The target is a NIPSNAP domain-containing protein from Streptomyces: MTENGTPKLPYTEGSVWSLQFIQVKPGATSKYLDHLRGTWTPLMEEAKRQGVLTGYRILMGPPSGADDWNVLLVVEVPNMSSLDGYGQKIAAIEAGIRNGEHPTGTAELRGVLGAKLVREITLH

The starting binder is a nanobody: QLQLVESGGGLVQAGGSMRLSCAASGTIILWWMGWHRQAPGKQRELVAKIMFDYRKYDDSVKGRFTISRDNTKNTVYLQMNSLKVEDTAVYYCAAATLDGDPPVYWGQGTQVTVSS

The predicted pose of the binder on its target:
């Protein structure tokens, strides 16, 4: 029990992670990775430089089955409150890098299976 | 896959108001969400988009339309006030991710008809 009668949690909370589950189409891996290098990575690097996010990852691996993801795009922020103003900051960065337009041609290379926001925890 | 379902369209007299809703089947908090419209014989055009607390509007609707979001319901709204006959169109909800094409998901569309 805590000092206020609230049950003590068996963990502490850490960073918030945004996970984006990508299914790259057969034969499109090289093109998709080139696309990320030219578009997504520059946006992530500038957002990191401005402190909008603390880290990002591109994780790649074989799918568990034919309908599974094979690329995972990961963004780390320190907490939920750090997302205040996120949209405005991202829009400004896009304007500086891309004149405010999203990249084109990506739908031919991959599908987006879904996304999650999760919280890192550390067990006691 | 993310699914988008629009509701709220219909017939309204000029000067009237209408609210469109777009329910998403998954977490959309870090995505660009928006509304586009397509009038007969015209190309689909952006009306408004939102990411968190940031909103952007087409000049033709500024001051009359408001886009908003309820993240607990994964729902985006378009409040349309002071409607004009030229606002008549099919309105589509759309979602975009930062790694790809604008937009990658579309709703089925809802008809808005503004009568004089």
């Amino acid at each position: 029990m805590t000092e206020n009668g609230t049950p003590k949690l068996p963990y502490t909370e850490g960073s918030v992670w945004s996970l984006q589950f990508i299914q790259v189409k057969p034969g499109a891996t090289s093109k998709y990775l080139d696309h990320l290098r030219g578009t997504w990575t520059p946006l992530m690097e500038e957002a990191k430089r401005q402190g909008v996010l603390t880290g990002y990852r591109i994780l790649m691996g074989p799918p568990s089955g034919a309908d599974d993801w094979n690329v995972l795009l990961v963004v780390e922020v320190p907490n939920m409150s750090s997302l205040d103003g996120y949209g405005q900051k991202i829009a400004a960065i896009e304007a500086g890098i891309r004149n405010g337009e999203h990249p084109t041609g990506t739908a031919e290379l991959r599908g987006v299976l879904g996304a999650k926001l999760v919280r890192e925890i550390t067990l006691h | 896959q993310l699914q988008l379902v629009e509701s709220g369209g219909g017939l309204v007299q000029a000067g009237g108001s209408m609210r469109l809703s777009c329910a998403a089947s998954g977490t959309i908090i870090l995505w660009w969400m928006g509304w586009h419209r397509q009038a007969p014989g015209k190309q689909r055009e952006l009306v408004a988009k939102i990411m968190f607390d940031y909103r952007k509007y087409d000049d033709s609707v500024k001051g009359r339309f408001t886009i908003s979001r309820d993240n607990t319901k994964n729902t985006v709204y378009l409040q349309m006030n002071s409607l004009k006959v030229e606002d008549t169109a099919v309105y589509y909800c759309a979602a975009a991710t930062l790694d790809g094409d604008p937009p990658v998901y579309w709703g089925q569309g809802t008809q808005v008809t503004v009568s004089s």

The site spans strands and helices of the target. The binder's CDR1 lies against the strand carrying target Val112 and Ala115, CDR2 covers the largely helical stretch from Leu83 to Ala91, and CDR3 reaches in toward Trp40, Leu43 and Arg110. Residues are numbered sequentially along each chain, not by an antibody scheme. Nothing here was measured: all structures and effects on binding are a model's predictions. Each step alters the parent, the best design up to that point.

## Step 1: position 98

Isoleucine goes in place of binder Leu98, which rests against target Leu43 and Ile90. The variant underperforms badly in silico, and the parent stays. No reliable pose emerges, suggesting that side-chain shape matters here as well as hydrophobicity.

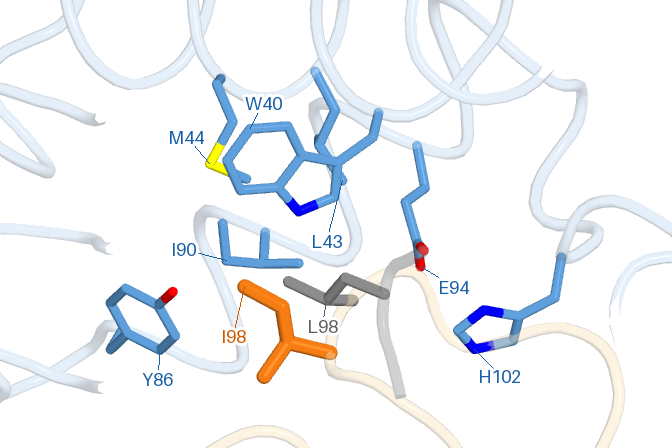
Isoleucine (orange) in place of Leu98 (gray), overlaid on the parent's pose, with target residues including Leu43 and Ile90 in blue. The close-ups each come from a single predicted structure, whose polar contacts are dashed; the description keeps to bonds found in a majority of the models.

## Step 2: position 54

Binder Tyr54 covers target Gly87, Gln88 and Ala91. Threonine in its place is computed to be strongly unfavorable and is dropped. The model cannot place this variant with confidence; threonine may be too short to cover the helix as the ring does.

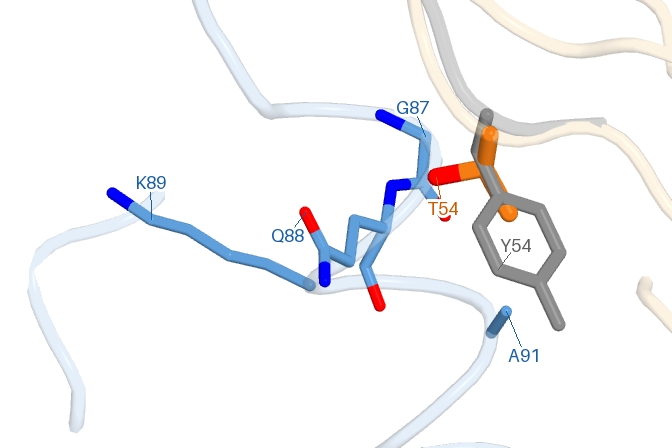
Threonine in place of Tyr54, overlaid on the parent's pose near target Gly87, Gln88 and Ala91.

## Step 3: position 51

Leucine is tried in place of binder Met51, which touches target Tyr86, Gly87 and Ile90. This variant outperforms the parent in silico and succeeds it. Leucine meets the same residues, perhaps filling the space with less flexibility to lose. Elsewhere, binder Val104 reaches target Val112, while binder Asp101 gives up some loop contacts.

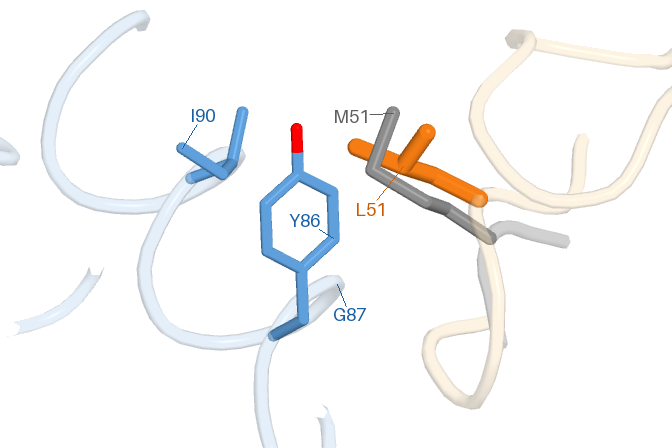
Leucine in place of Met51, beside target Tyr86, Gly87 and Ile90.

## Step 4: positions 29, 53 and 105

The binder takes valine in place of Ile29, glutamate in place of Asp53 and asparagine in place of Tyr105. Ile29 touches target Leu117, Asp53 hydrogen-bonds to the target backbone at Gly85 and Gly87, and Tyr105 does so at Val112.

The combination is computed to be favorable and becomes the parent. Glu53 bonds to the backbone of target Gly87 and Gln88, Val29 only grazes target Leu117, and Asn105 makes no lasting contact. This step alone cannot apportion the credit.

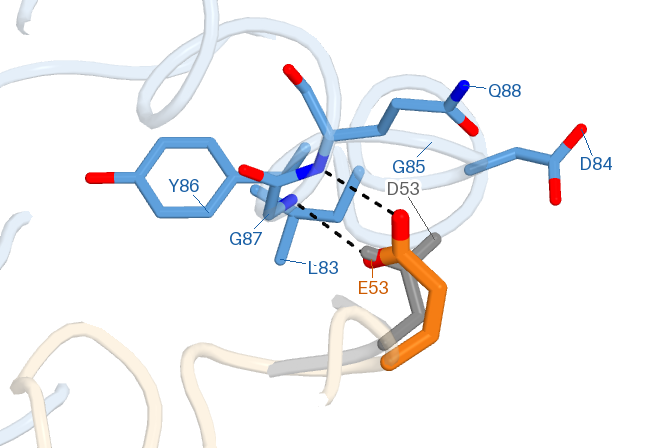
Glutamate in place of Asp53, near target Gly85, Gly87 and Gln88.

## Step 5: position 31

Binder Trp31 lies on target Gln20, Val112 and Ala115. With lysine in its place, the design underperforms by a wide margin in silico and is set aside. Lysine offers only a hydrogen bond to Gln20, while binder Thr97 and Asp99 lose theirs to that residue. The strands probably need the ring's broad nonpolar face.

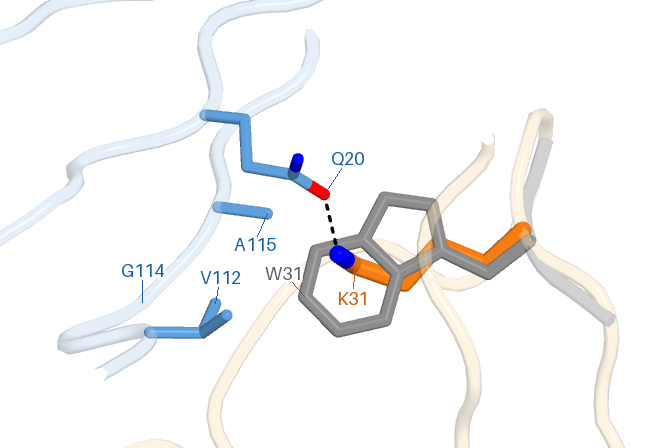
Lysine in place of Trp31, near target Gln20, Val112 and Ala115.

## Step 6: position 53

Aspartate returns in place of binder Glu53, which bonds to the target backbone at Gly87 and Gln88. The change is computed to be roughly neutral, so glutamate stays. Aspartate bonds to target Gly85 and Gly87 instead; either acid apparently finds backbone partners.

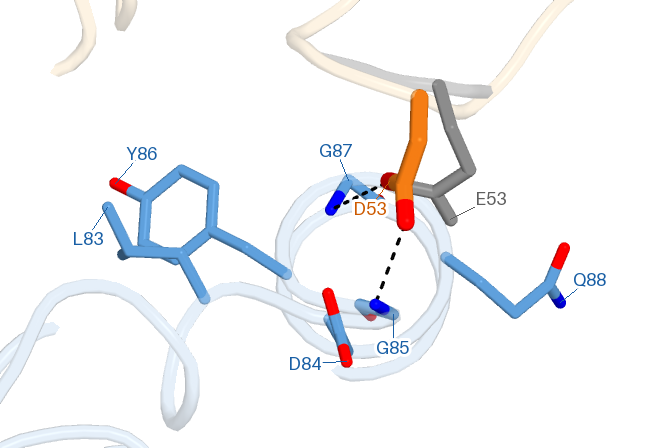
Aspartate in place of Glu53, near target Gly85, Gly87 and Gln88.

## Step 7: position 52

Binder Phe52 sits against target Leu83 and Tyr86. Tyrosine in its place is computed to be favorable and is carried forward. The ring keeps both partners and shows no new hydrogen bond, so the contacts leave the gain unexplained.

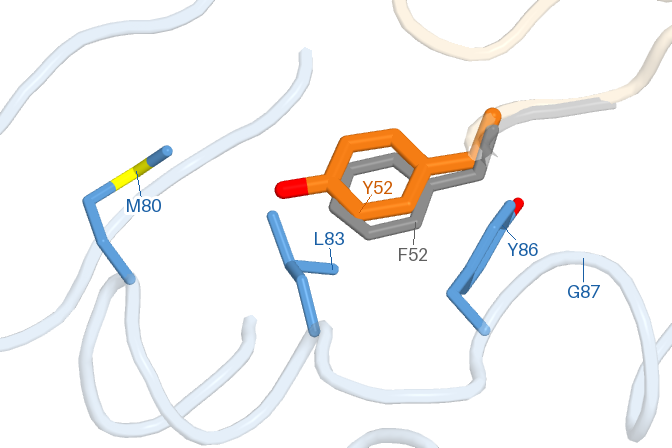
Tyrosine in place of Phe52, beside target Leu83 and Tyr86.

## Step 8: positions 51, 54 and 105

The binder receives methionine in place of Leu51, alanine in place of Tyr54 and tyrosine in place of Asn105. Leu51 and Tyr54 line the target helix from Tyr86 to Ala91, while Asn105 has no regular partner.

In silico the variant greatly underperforms the parent, which is retained. No dependable pose is found. Losing the Tyr54 ring may contribute, as in step 2, but the changes are not separated.

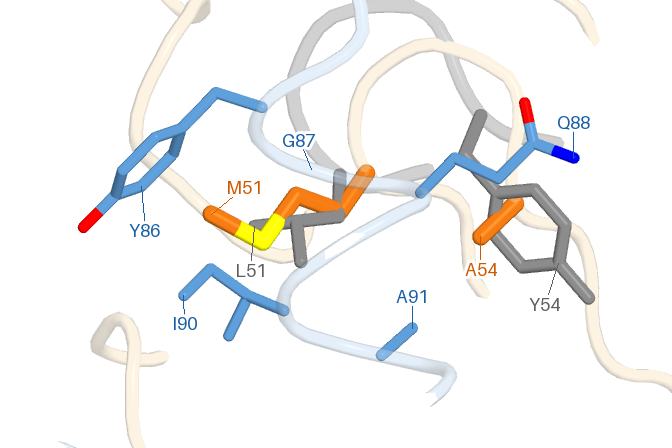
Methionine in place of Leu51 and alanine in place of Tyr54, near target Tyr86, Gly87 and Ala91.

## Step 9: position 97

Phenylalanine goes in place of binder Thr97, which touches target Gln20 and Val112 and hydrogen-bonds to Arg110. Computed to be highly unfavorable, the change is discarded. The pose becomes uncertain, plausibly because a bulky ring crowds this partly polar spot and cannot replace the hydroxyl's bond.

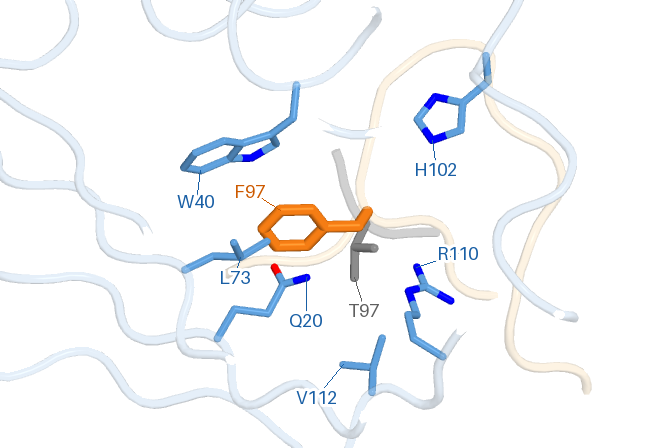
Phenylalanine in place of Thr97, overlaid on the parent's pose near target Gln20, Arg110 and Val112.

## Step 10: positions 51, 97 and 99

This binder has tyrosine in place of Leu51, glutamine in place of Thr97 and serine in place of Asp99. Leu51 meets the helix, and Thr97 bonds to target Arg110. Asp99 forms a salt bridge with that arginine, hydrogen-bonds to target Gln20 and Tyr32, and touches Trp40 and Leu73.

The set underperforms in silico and is not kept. In a shifted pose, Tyr51 retains the helix contacts, Gln97 bonds to target Tyr32 and Arg110, and Ser99 makes only a backbone bond to target Glu94. The lost aspartate network is a likely cost, though not an isolated one.

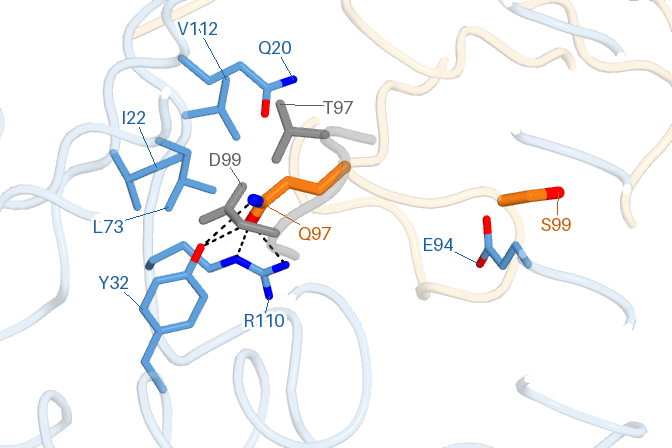
Serine in place of Asp99 and glutamine in place of Thr97 near target Gln20, Tyr32 and Arg110, with the parent overlaid on the new pose.

## Step 11: position 105

Tyrosine alone goes in place of binder Asn105, which has no persistent target contact. The variant underperforms severely in silico, and asparagine remains. It has no trustworthy pose, although Tyr105 touches target Val112 in the starting design. The contacts do not explain this; the effect may depend on the changes made since.

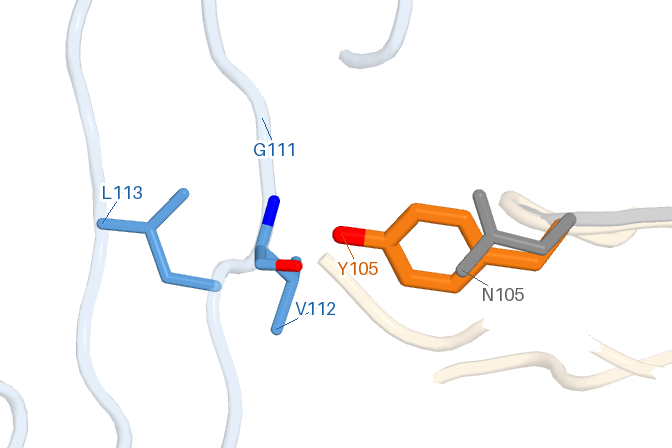
Tyrosine in place of Asn105, overlaid on the parent's pose near target Gly111, Val112 and Leu113.

## Step 12: position 30

Binder Leu30 nestles against target Leu83 and Tyr86. Phenylalanine in its place is computed to be very unfavorable, so leucine stays. The model settles on no clear arrangement, possibly because the rigid ring fits poorly in leucine's space.

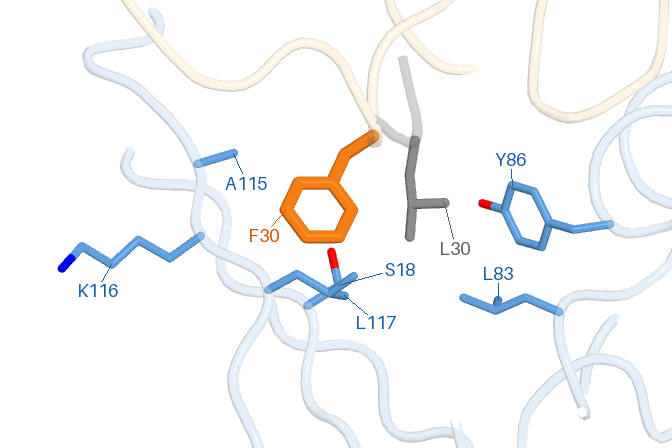
Phenylalanine in place of Leu30, overlaid on the parent's pose near target Leu83 and Tyr86.

## Step 13: position 98

Phenylalanine is tried in place of binder Leu98, the partner of target Leu43 and Ile90. It underperforms heavily in silico and is dropped. As with isoleucine, no reliable pose results, which points to a pocket matched to leucine's shape.

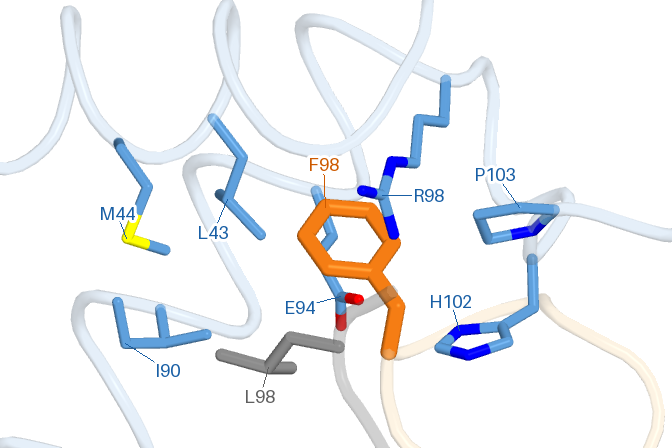
Phenylalanine in place of Leu98, overlaid on the parent's pose near target Leu43 and Ile90.

## Step 14: position 51

Phenylalanine goes in place of binder Leu51, which contacts target Tyr86, Gly87 and Ile90. The change is computed to be sharply unfavorable, leaving the parent as it is. The ring keeps those contacts, but binder Leu30 moves from target Leu83 and Tyr86 to the strand, and binder Trp32 loses its bond to target Glu94. The same losses accompany Tyr51 in step 10, suggesting that a ring here displaces CDR1.

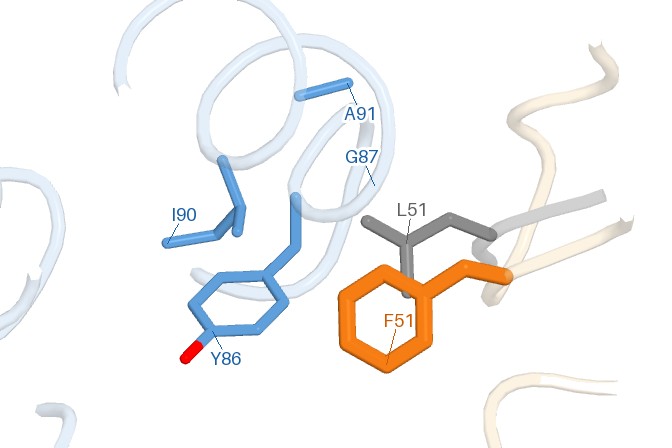
Phenylalanine in place of Leu51, beside target Tyr86, Gly87 and Ile90.

## Step 15: position 104

Binder Val104 only brushes target Arg110 and Val112. With tyrosine in its place, the design is about level with the parent in silico, and valine is kept. The ring rests on Val112, a contact that seems to add little.

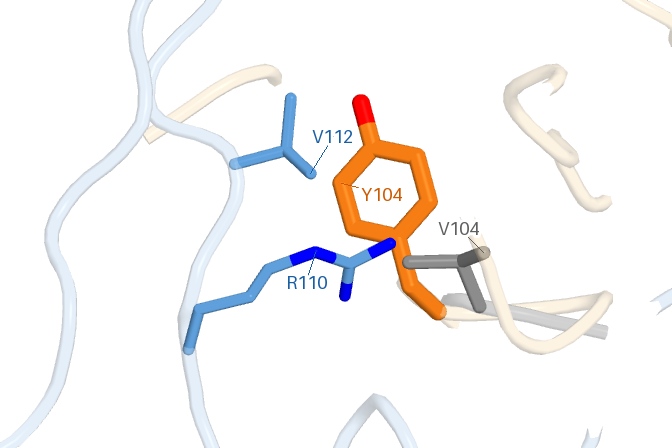
Tyrosine in place of Val104, near target Arg110 and Val112.

## Step 16: position 100

Leucine goes in place of binder Gly100, whose backbone hydrogen-bonds to target His102. The variant underperforms greatly in silico and is set aside. Its placement is uncertain; the loop may need glycine's small size or backbone freedom.

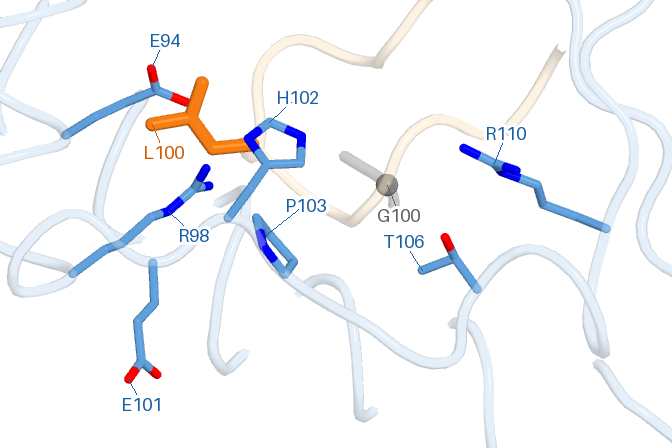
Leucine in place of Gly100, overlaid on the parent's pose near target His102, Pro103 and Arg110.

## Step 17: positions 51, 52 and 54

The binder takes methionine in place of Leu51, leucine in place of Tyr52 and alanine in place of Tyr54. Together the old residues cover target Leu83, Tyr86, Gly87, Gln88, Ile90 and Ala91.

The trio is computed to be unfavorable and is not adopted. Met51 lacks the contact with target Tyr86, Leu52 that with Leu83, and Ala54 that with Ala91. Thinner coverage of the helix is a plausible cause, though a pose evidently can survive without the Tyr54 ring.

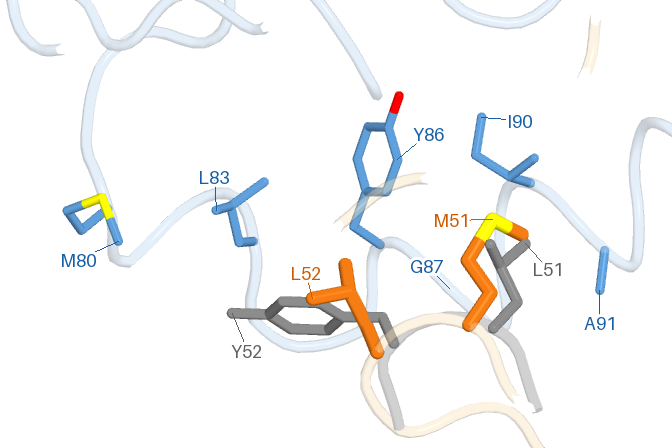
Methionine in place of Leu51 and leucine in place of Tyr52, near target Leu83, Tyr86 and Ile90.

## Step 18: positions 32, 52 and 53

Arginine goes in place of binder Trp32, leucine in place of Tyr52 and aspartate in place of Glu53. Trp32 touches target Ala91 and bonds to Glu94, Tyr52 lies on target Leu83 and Tyr86, and Glu53 bonds to the helix backbone.

The variant underperforms in silico, and the parent stands. Arg32 forms a salt bridge with target Glu94 and bonds to His102, and Asp53 bonds to target Gly85. However, binder Leu52 misses target Leu83, and binder Leu30 leaves both Leu83 and Tyr86. The new polar contacts apparently fail to repay the lost packing.

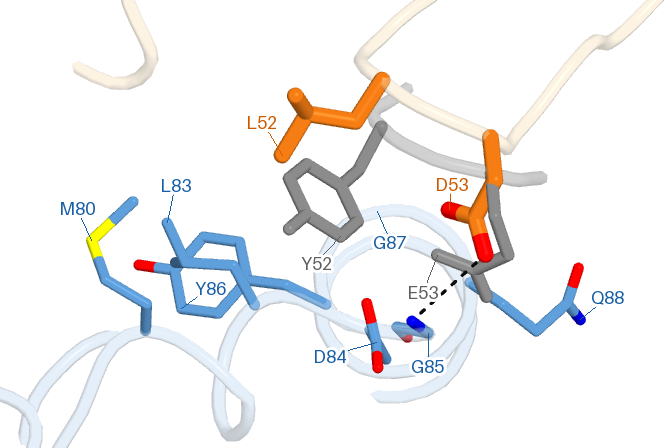
Aspartate in place of Glu53 and leucine in place of Tyr52, near target Leu83, Gly85 and Tyr86.

## The resulting design

The best design of the series is that of step 7: QLQLVESGGGLVQAGGSMRLSCAASGTIVLWWMGWHRQAPGKQRELVAKILYEYRKYDDSVKGRFTISRDNTKNTVYLQMNSLKVEDTAVYYCAAATLDGDPPVNWGQGTQVTVSS

It carries Val29, Leu51, Tyr52, Glu53 and Asn105, and far outperforms the start in silico. Its interface is predicted with moderate confidence.

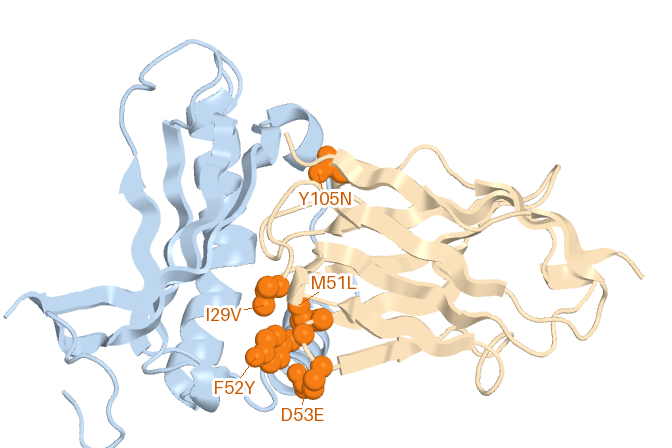
The whole complex, with the target pale blue, the binder pale orange and side chains that differ from the start as orange spheres.

In the binder's CDR3, the predictions favor a closely fitted tip: small, polar Thr97, leucine at 98 against target Leu43 and Ile90, and glycine at 100. Asp99 pairs with target Arg110, and Asp101 bonds along target Pro103 to Thr106, though neither is tested alone.

In CDR2, they favor leucine at 51, tyrosines at 52 and 54 to cover the helix, and either acid at 53 to meet its backbone. In CDR1, they favor nonpolar packing by Leu30 and Trp31, with less direct support for Trp32 beside target Glu94. Binder position 104 accepts valine or tyrosine.

The predictions weigh against phenylalanine at binder positions 30, 51, 97 and 98, isoleucine at 98, leucine at 100, removal of the rings at 31 and 54, and, in this background, tyrosine at 105. As modelled, this target rewards matching shape more than added bulk.